# Fitting a minibinder to a four-helix bundle

A glutamate stands out on one face of this target, a bacterial four-helix bundle protein. It sits where a stretch of small serines and alanines gives way to a cluster of charged side chains. The starting design, an 84-residue helical minibinder, laid its first helix across both regions, with its third helix alongside.

Target sequence: MTKSKVYDLEERSFQFSKNVAIFCRKIPKNSANFIYVKQLLRSSSSIGANYIEANEALSKKDFRMRVKIARKEAKETAYWLRLLIETNNDKINKKEADNLFGEAIELKKILSAMIVK

Starting binder sequence: MFNIYLLILLIAFAKRVKRLMKYANPKQKKRLRDLLKRLKEAIKKLEDNEDDDDEEAFKKRMKIYREIRKQVREIRKEIKKQRQ

A model of the two together, with the target as the first chain:
């Protein structure tokens, strides 16, 4: 396993977004899940997109602003995943959902560390 | 997923290009305006094709984004040099 690709936050956040999208394709289609999936796809994609733009920041303040947005999106992603887990029990892959939830929390922690320094 | 990811990325990047224009001289502004036009055209195509799961199309669009980003980075370096 090549650890350099796993530690590249741009690549890690992209892979997270891809994995969320694959998971979302398997979610039962009903009116509540339609909303949750739409929000989850938006928020999970926003983590990486805002982090990529943070690396193009014009100032430290601009960088922190973008990272804070990415962190907010990571927190929101965890929220939508929890809603899907708690409202779809036996109808979704719980192990996959829990893994994605954990990754959202890890991304949030990483982004939080960037704001402090 | 691919179109949502790209859409968010390109919109955020377009806003960055517009902000950079505030520091640019007329020649640099024209270059940034041309790049912004390309970004806006790419955004519109993504909005018109919202559920595209074509990974090959995604790779091509990411390459275009990276090419535009490289040109913006060069202009940013020029602006930073001029402000020293």
């Amino acid at each position: 396993m090549t650890k350099s690709k796993v530690y590249d936050l741009e690549e890690r956040s992209f892979q997270f977004s891809k994995n969320v999208a694959i998971f979302c394709r398997k979610i039962p289609k009903n009116s509540a899940n339609f909303i949750y999936v739409k929000q989850l796809l938006r928020s999970s994609s926003s983590i990486g997109a805002n982090y990529i733009e943070a690396n193009e920041a014009l100032s430290k303040k601009d960088f922190r602003m973008r990272v804070k947005i990415a962190r907010k999106e990571a927190k929101e992603t965890a929220y939508w995943l929890r809603l899907l887990i708690e409202t779809n029990n036996d109808k979704i892959n719980k192990k996959e959902a829990d893994n994605l939830f954990g990754e959202a929390i890890e991304l949030k922690k990483i982004l939080s560390a960037m704001i402090v320094k | 997923m691919f179109n949502i990811y790209l859409l968010i990325l390109l919109i955020a990047f377009a806003k960055r290009v517009k902000r950079l224009m505030k520091y640019a001289n007329p020649k640099q502004k024209k270059r940034l305006r041309d790049l912004l036009k390309r970004l806006k055209e790419a955004i519109k195509k993504l909005e018109d094709n919202e559920d595209d799961d074509d990974e090959e199309a995604f790779k091509k669009r990411m390459k275009i984004y990276r090419e535009i980003r490289k040109q913006v980075r060069e202009i940013r370096k020029e602006i930073k040099k001029q402000r020293q």

That glutamate is the target's Glu53. Each mutant below was made from the best design so far and compared with it, and every substitution was in the binder. All structures and effects on binding described here were calculated, and none was measured in the lab.

## The acidic patch

The first mutant was R16W. Binder Arg16, on the first helix, formed salt bridges with the target's Glu53 and Asp62 and hydrogen bonds to the backbone of Glu53 and Glu56, though it also lay near the like-charged Arg66. The substitution was predicted to be deleterious and was dropped. The tryptophan mutant could not be placed reliably on the target, so its contacts are unknown. A bulky, uncharged ring was probably a poor replacement for a cation among carboxylates.

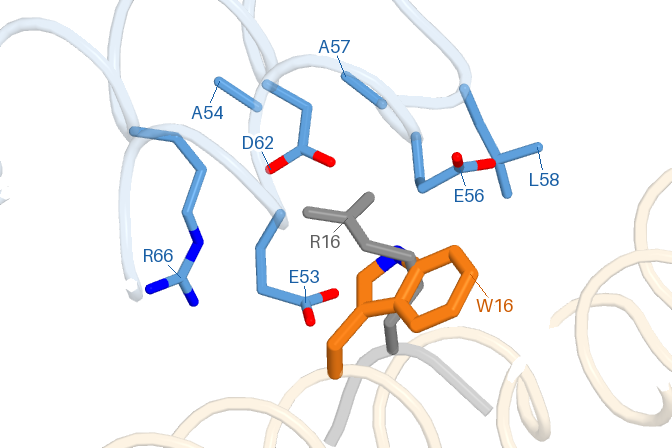
R16W beside target Glu53, Glu56, Asp62 and Arg66, with the old side chain in gray, the new one in orange and target residues in blue. Each close-up shows one of several predicted models, with close polar atoms joined by dashes; the text counts only contacts that most of the models share.

## The front of the first helix

I8V shortened a binder isoleucine that rested on the target's Ser45, Ser46 and Ala49. The calculation favored it, and it became the best design so far. Valine kept the serines and touched Arg42 in place of Ala49. Binder Tyr5 gained the target's Ser17, while binder residues 9, 12 and 13 lost some packing. Small target residues leave the backbone close to the surface, so a shorter side chain may have let the helix settle differently.

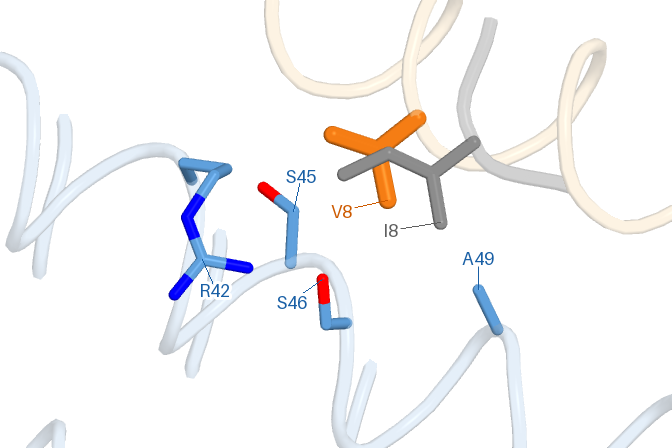
I8V with target Arg42, Ser45, Ser46 and Ala49.

Near the binder's N terminus, F2V replaced a phenylalanine that only grazed the target's Arg25. This mutant was disfavored and set aside. Valine made no consistent contact with the target. So small a loss hardly explains the result, although valine's short reach and modest helix propensity may have mattered.

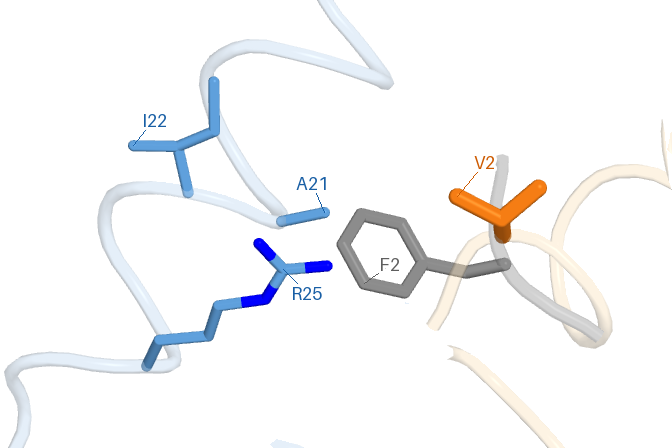
F2V near target Ala21, Ile22 and Arg25.

I4V+L9V trimmed two more binder side chains: Ile4, which lay against the target's Leu41, and Leu9, which met its Ala49. The pair was predicted to be beneficial, and both were carried forward. Val4 kept Leu41, and Val9 touched the target's Ile52 as well as Ala49. Binder Ala12 regained Glu53, while binder Arg76 lost a salt bridge to Glu56. Compact hydrophobic groups seemed to suit this stretch, but neither substitution could be credited separately.

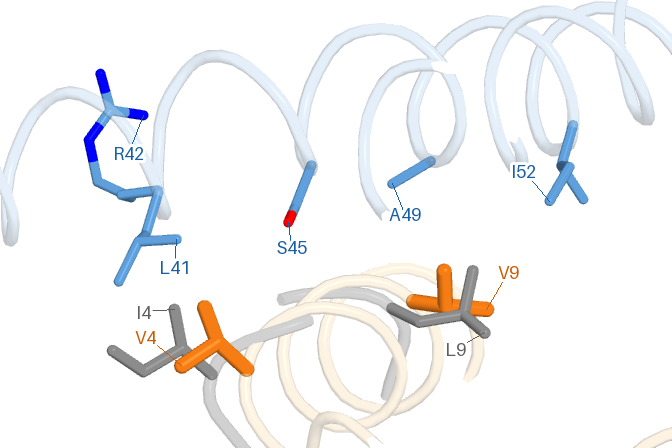
I4V+L9V with target Leu41, Arg42, Ser45, Ala49 and Ile52.

Y5I+R16H changed both ends of the contact strip. Binder Tyr5 covered the target's Phe14, Ser17 and Ser45, and Arg16 now lay against Glu53 and Glu56, with a salt bridge to the former. The calculation strongly disfavored the combination, and it was discarded. Ile5 exchanged Ser45 for Lys18, and His16 stayed beside both glutamates without the salt bridge. Between them, binder Val9 and Ala12 lost their contacts. The missing tyrosine ring, the missing charge or both could have been responsible.

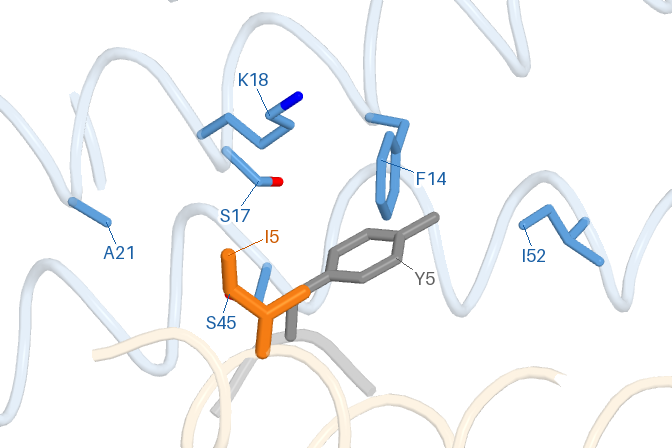
The Y5I substitution with target Phe14, Ser17, Lys18 and Ser45.

## Opposite Glu53

R16F altered only the binder arginine, with its salt bridge to the target's Glu53 and its contact with Glu56. The predicted effect was severely deleterious, so arginine stayed. As with tryptophan, no trustworthy binding arrangement emerged. Phenylalanine offers neither charge nor a hydrogen bond donor, and it may have shielded the carboxylates from water while giving nothing back.

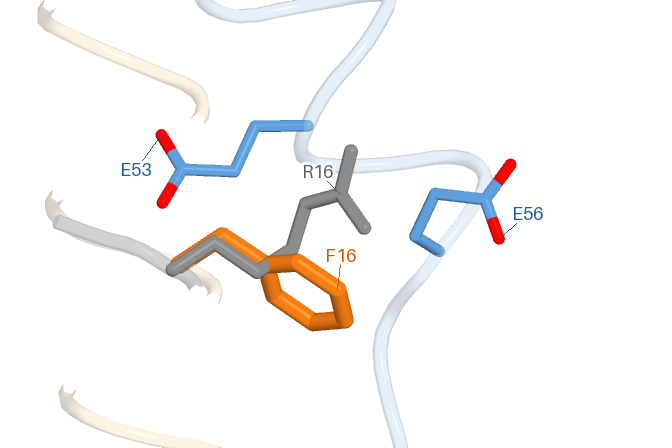
R16F beside target Glu53 and Glu56.

A12M+R16A enlarged one binder residue and shrank another. Both Ala12 and Arg16 touched the target's Glu53, the arginine through its salt bridge. The calculation disfavored this mutant, and it went no further. Met12 lay against the target's Ala49 and Asn50 instead, and Ala16 only brushed Glu53. Binder Arg76 recovered its salt bridge to Glu56 but lost a backbone hydrogen bond to Ala57, and Val9 lost Ile52. Leaving Glu53 without its charged partner was a plausible cause, though methionine's bulk could also have contributed.

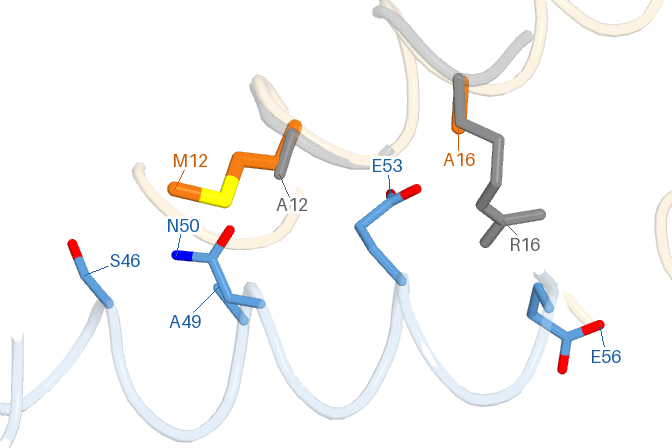
A12M+R16A with target Ala49, Asn50, Glu53 and Glu56.

## The Phe14 end

F2M returned to binder Phe2, which in the best design so far leaned on the target's Lys18. Methionine was predicted to be beneficial and was kept. It retained Lys18 and also reached Phe14 and Ser17. A long, flexible, nonpolar side chain could probably follow this surface better than a rigid ring, and cover ground that the valine tried earlier could not reach.

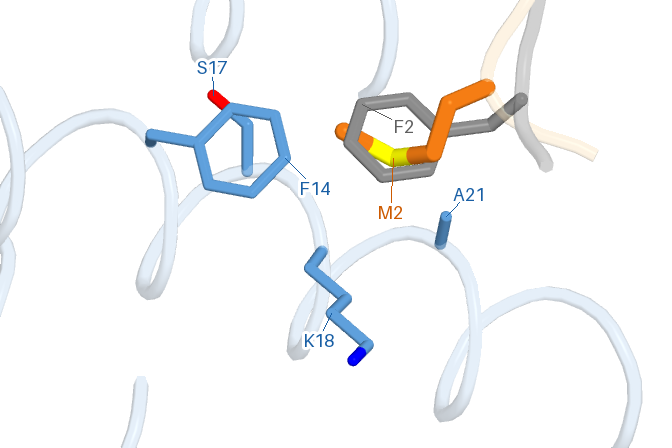
F2M with target Phe14, Ser17, Lys18 and Ala21.

## From Ala49 to the Leu58 loop

A12T added a methyl and a hydroxyl to the binder alanine facing the target's Glu53. It was predicted to be neutral, and alanine remained. Threonine touched Ala49 as well as Glu53, but formed no hydrogen bond. There was apparently room for a slightly larger residue, with little reward for filling it.

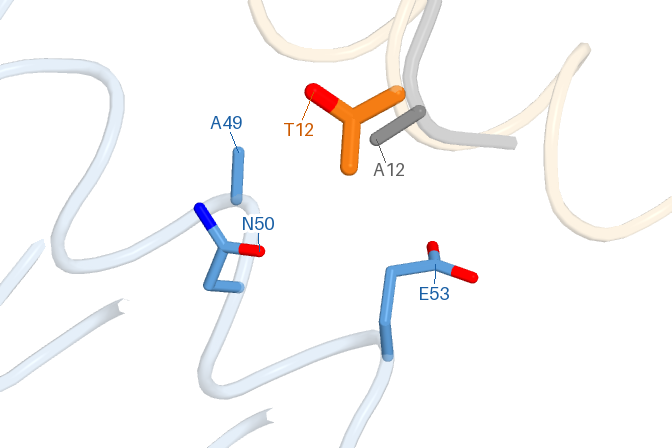
A12T with target Ala49, Asn50 and Glu53.

Farther along the helix, L20F changed a binder leucine that contacted Leu58, in a loop of the target. The calculation favored this mutant, making it the best design so far. Phe20 kept that contact, and Ile79 and Lys80 on the binder's third helix joined it at Leu58. Binder Arg19 also gained a salt bridge to Glu53. The larger ring may have helped the two helices form a hydrophobic pocket around the loop's leucine.

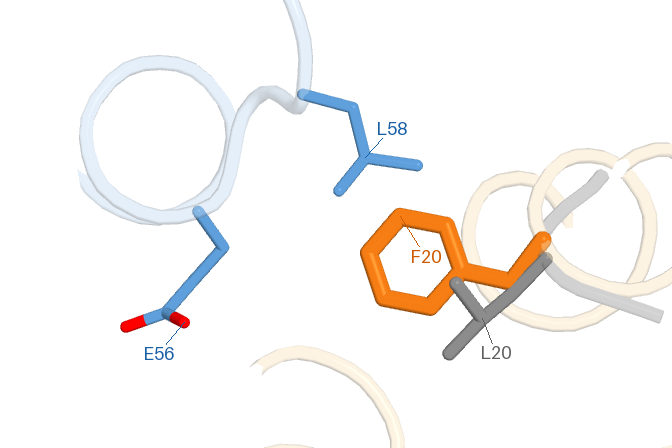
L20F beside target Glu56 and Leu58.

## Glu53, Glu56 and their neighbors

R16Y+R73Y put tyrosines in place of two binder arginines. Arg16 formed a salt bridge with the target's Glu53, and Arg73, on the third helix, formed one with Glu56. This pair was heavily disfavored by the calculation and was not kept. Both rings stayed against the acidic patch, but the salt bridges were gone. Binder Ile79 and Lys80 also came away from Leu58, and Ala12 from Glu53. Simple contact seemed unable to replace charge pairing, although the cost could not be divided between the two positions.

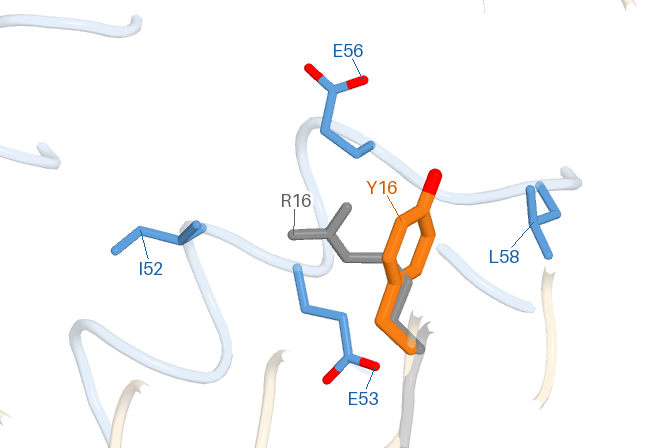
The R16Y substitution with target Ile52, Glu53, Glu56 and Leu58.

In F13K+R16T, binder Phe13, which made only glancing contact with the target's Glu53, changed along with Arg16, the salt-bridge partner of that glutamate. The combination was predicted to be beneficial, and both substitutions were adopted. Lys13 formed salt bridges to Glu53 and Glu56, while Thr16 hydrogen-bonded to Glu53. Binder Arg19 switched from Glu53 to Asp62, Arg76 lost its salt bridge to Glu56, and Lys80 left Leu58.

In effect, the positive charge had moved one helical turn. Every earlier replacement of Arg16 had removed a charge without supplying another, which suggests that the patch needed a nearby cation more than it needed that particular arginine. Neither substitution was tested alone, however.

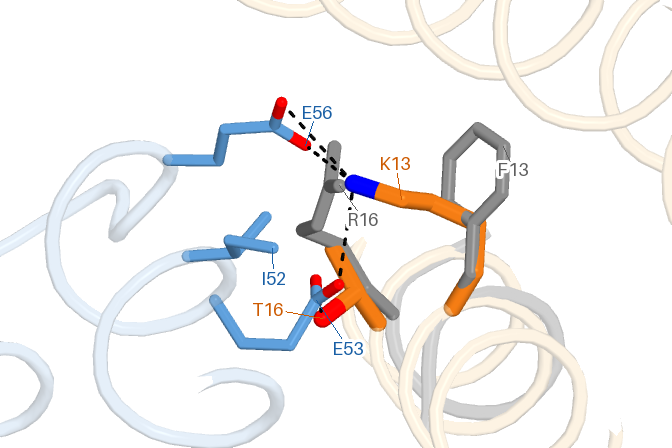
F13K+R16T with target Ile52, Glu53 and Glu56.

A12T was then tried in this new setting, where binder Ala12 still touched the target's Glu53. Again the calculation showed no clear preference, and alanine was retained. Threonine met Ala49, Asn50 and Glu53, while binder Arg19 lost its salt bridge to Asp62. The gain and loss may have offset each other.

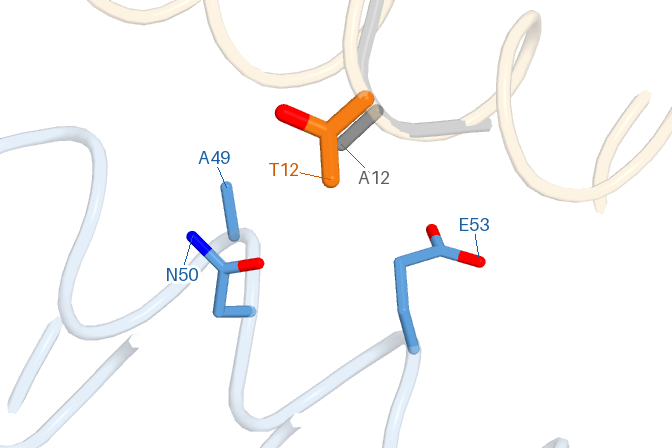
A12T in the new background, with target Ala49, Asn50 and Glu53.

V9L restored the original leucine at binder position 9, where valine now touched only the target's Ala49. The predicted effect was neutral, so valine stayed. Leucine made the same contact, suggesting that either aliphatic side chain could cover this spot.

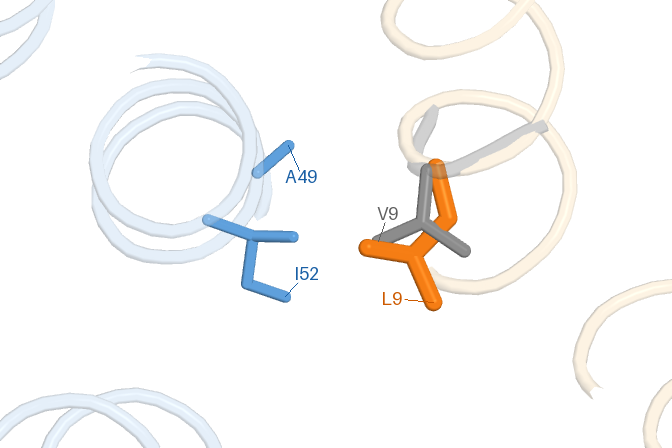
V9L near target Ala49 and Ile52.

## The third helix and Glu10

A12G+R69F involved both contacting helices. Binder Ala12 rested on the target's Glu53, while Arg69 formed salt bridges with Glu10 and Glu56 and lay against Ile52. The mutant was predicted to be deleterious and was rejected. Gly12 scarcely reached Glu53, and Phe69 had no lasting contact with the target. Binder Met1 picked up Leu41, but Val8 lost Arg42 and Lys13 lost its salt bridge to Glu56. The lost charge pairs were a likely cause, and glycine may also have destabilized the helix.

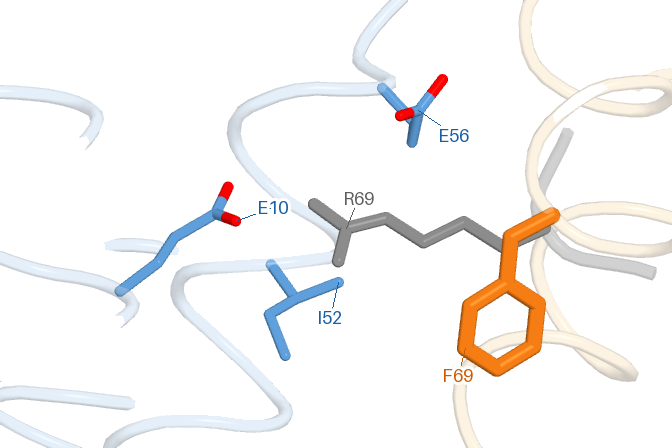
The R69F substitution with target Glu10, Ile52 and Glu56.

K13Y+R69K changed binder Lys13, paired with the target's Glu53 and Glu56, and Arg69, paired with its Glu10 and Glu56. The calculation disfavored the result, and neither substitution was kept. Tyr13 lay against Ile52 and hydrogen-bonded to Glu56, while Lys69 held only Glu10. Binder Val9, Ala12 and Thr16 gained some packing, but Thr16 lost its hydrogen bond to Glu53 and Arg19 its salt bridge to Asp62. The added packing probably could not compensate for the thinner charge network.

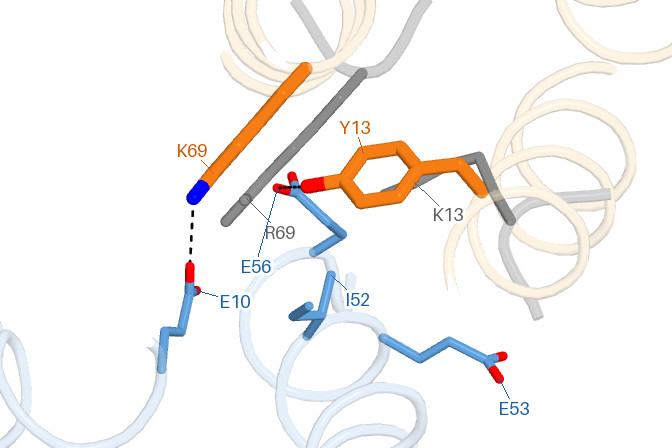
K13Y+R69K with target Glu10, Ile52, Glu53 and Glu56.

## What this surface asks of a binder

The best design overall carried F2M+I4V+I8V+L9V+F13K+R16T+L20F. The calculation favored it over the starting design by a wide margin, and its interface was modelled with confidence.

Final binder sequence: MMNVYLLVVLIAKAKTVKRFMKYANPKQKKRLRDLLKRLKEAIKKLEDNEDDDDEEAFKKRMKIYREIRKQVREIRKEIKKQRQ

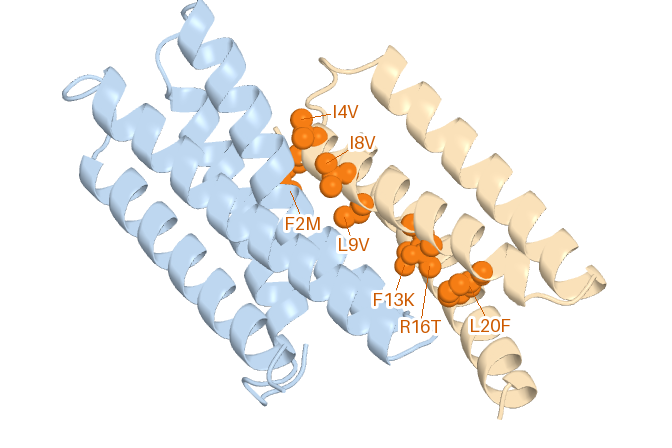
The final complex, with the target in pale blue, the binder in pale orange and side chains that differ from the start as orange spheres.

At the target's Phe14 and Lys18, the predictions favored a long, flexible methionine at binder position 2, next to the retained Tyr5. Across the target's Leu41 to Ala49, they favored compact hydrophobic residues, most clearly valine at binder position 8. Position 9 accepted valine or leucine, and position 12 alanine or threonine. At the target's Leu58, they favored phenylalanine at position 20, accompanied by binder Tyr23 and Ile79.

Around the acidic patch, the predictions favored positive charge. Binder Lys13 paired with the target's Glu53 and Glu56, supported by a small hydrogen-bonding residue, Thr16. Binder Arg69 spanned the target's Glu10 and Glu56, Arg73 also met Glu56, and Arg19 met Asp62. The calculations argued against a short side chain at position 2, aromatic rings at position 16 and, above all, removing a cation from the acidic patch without providing another within reach.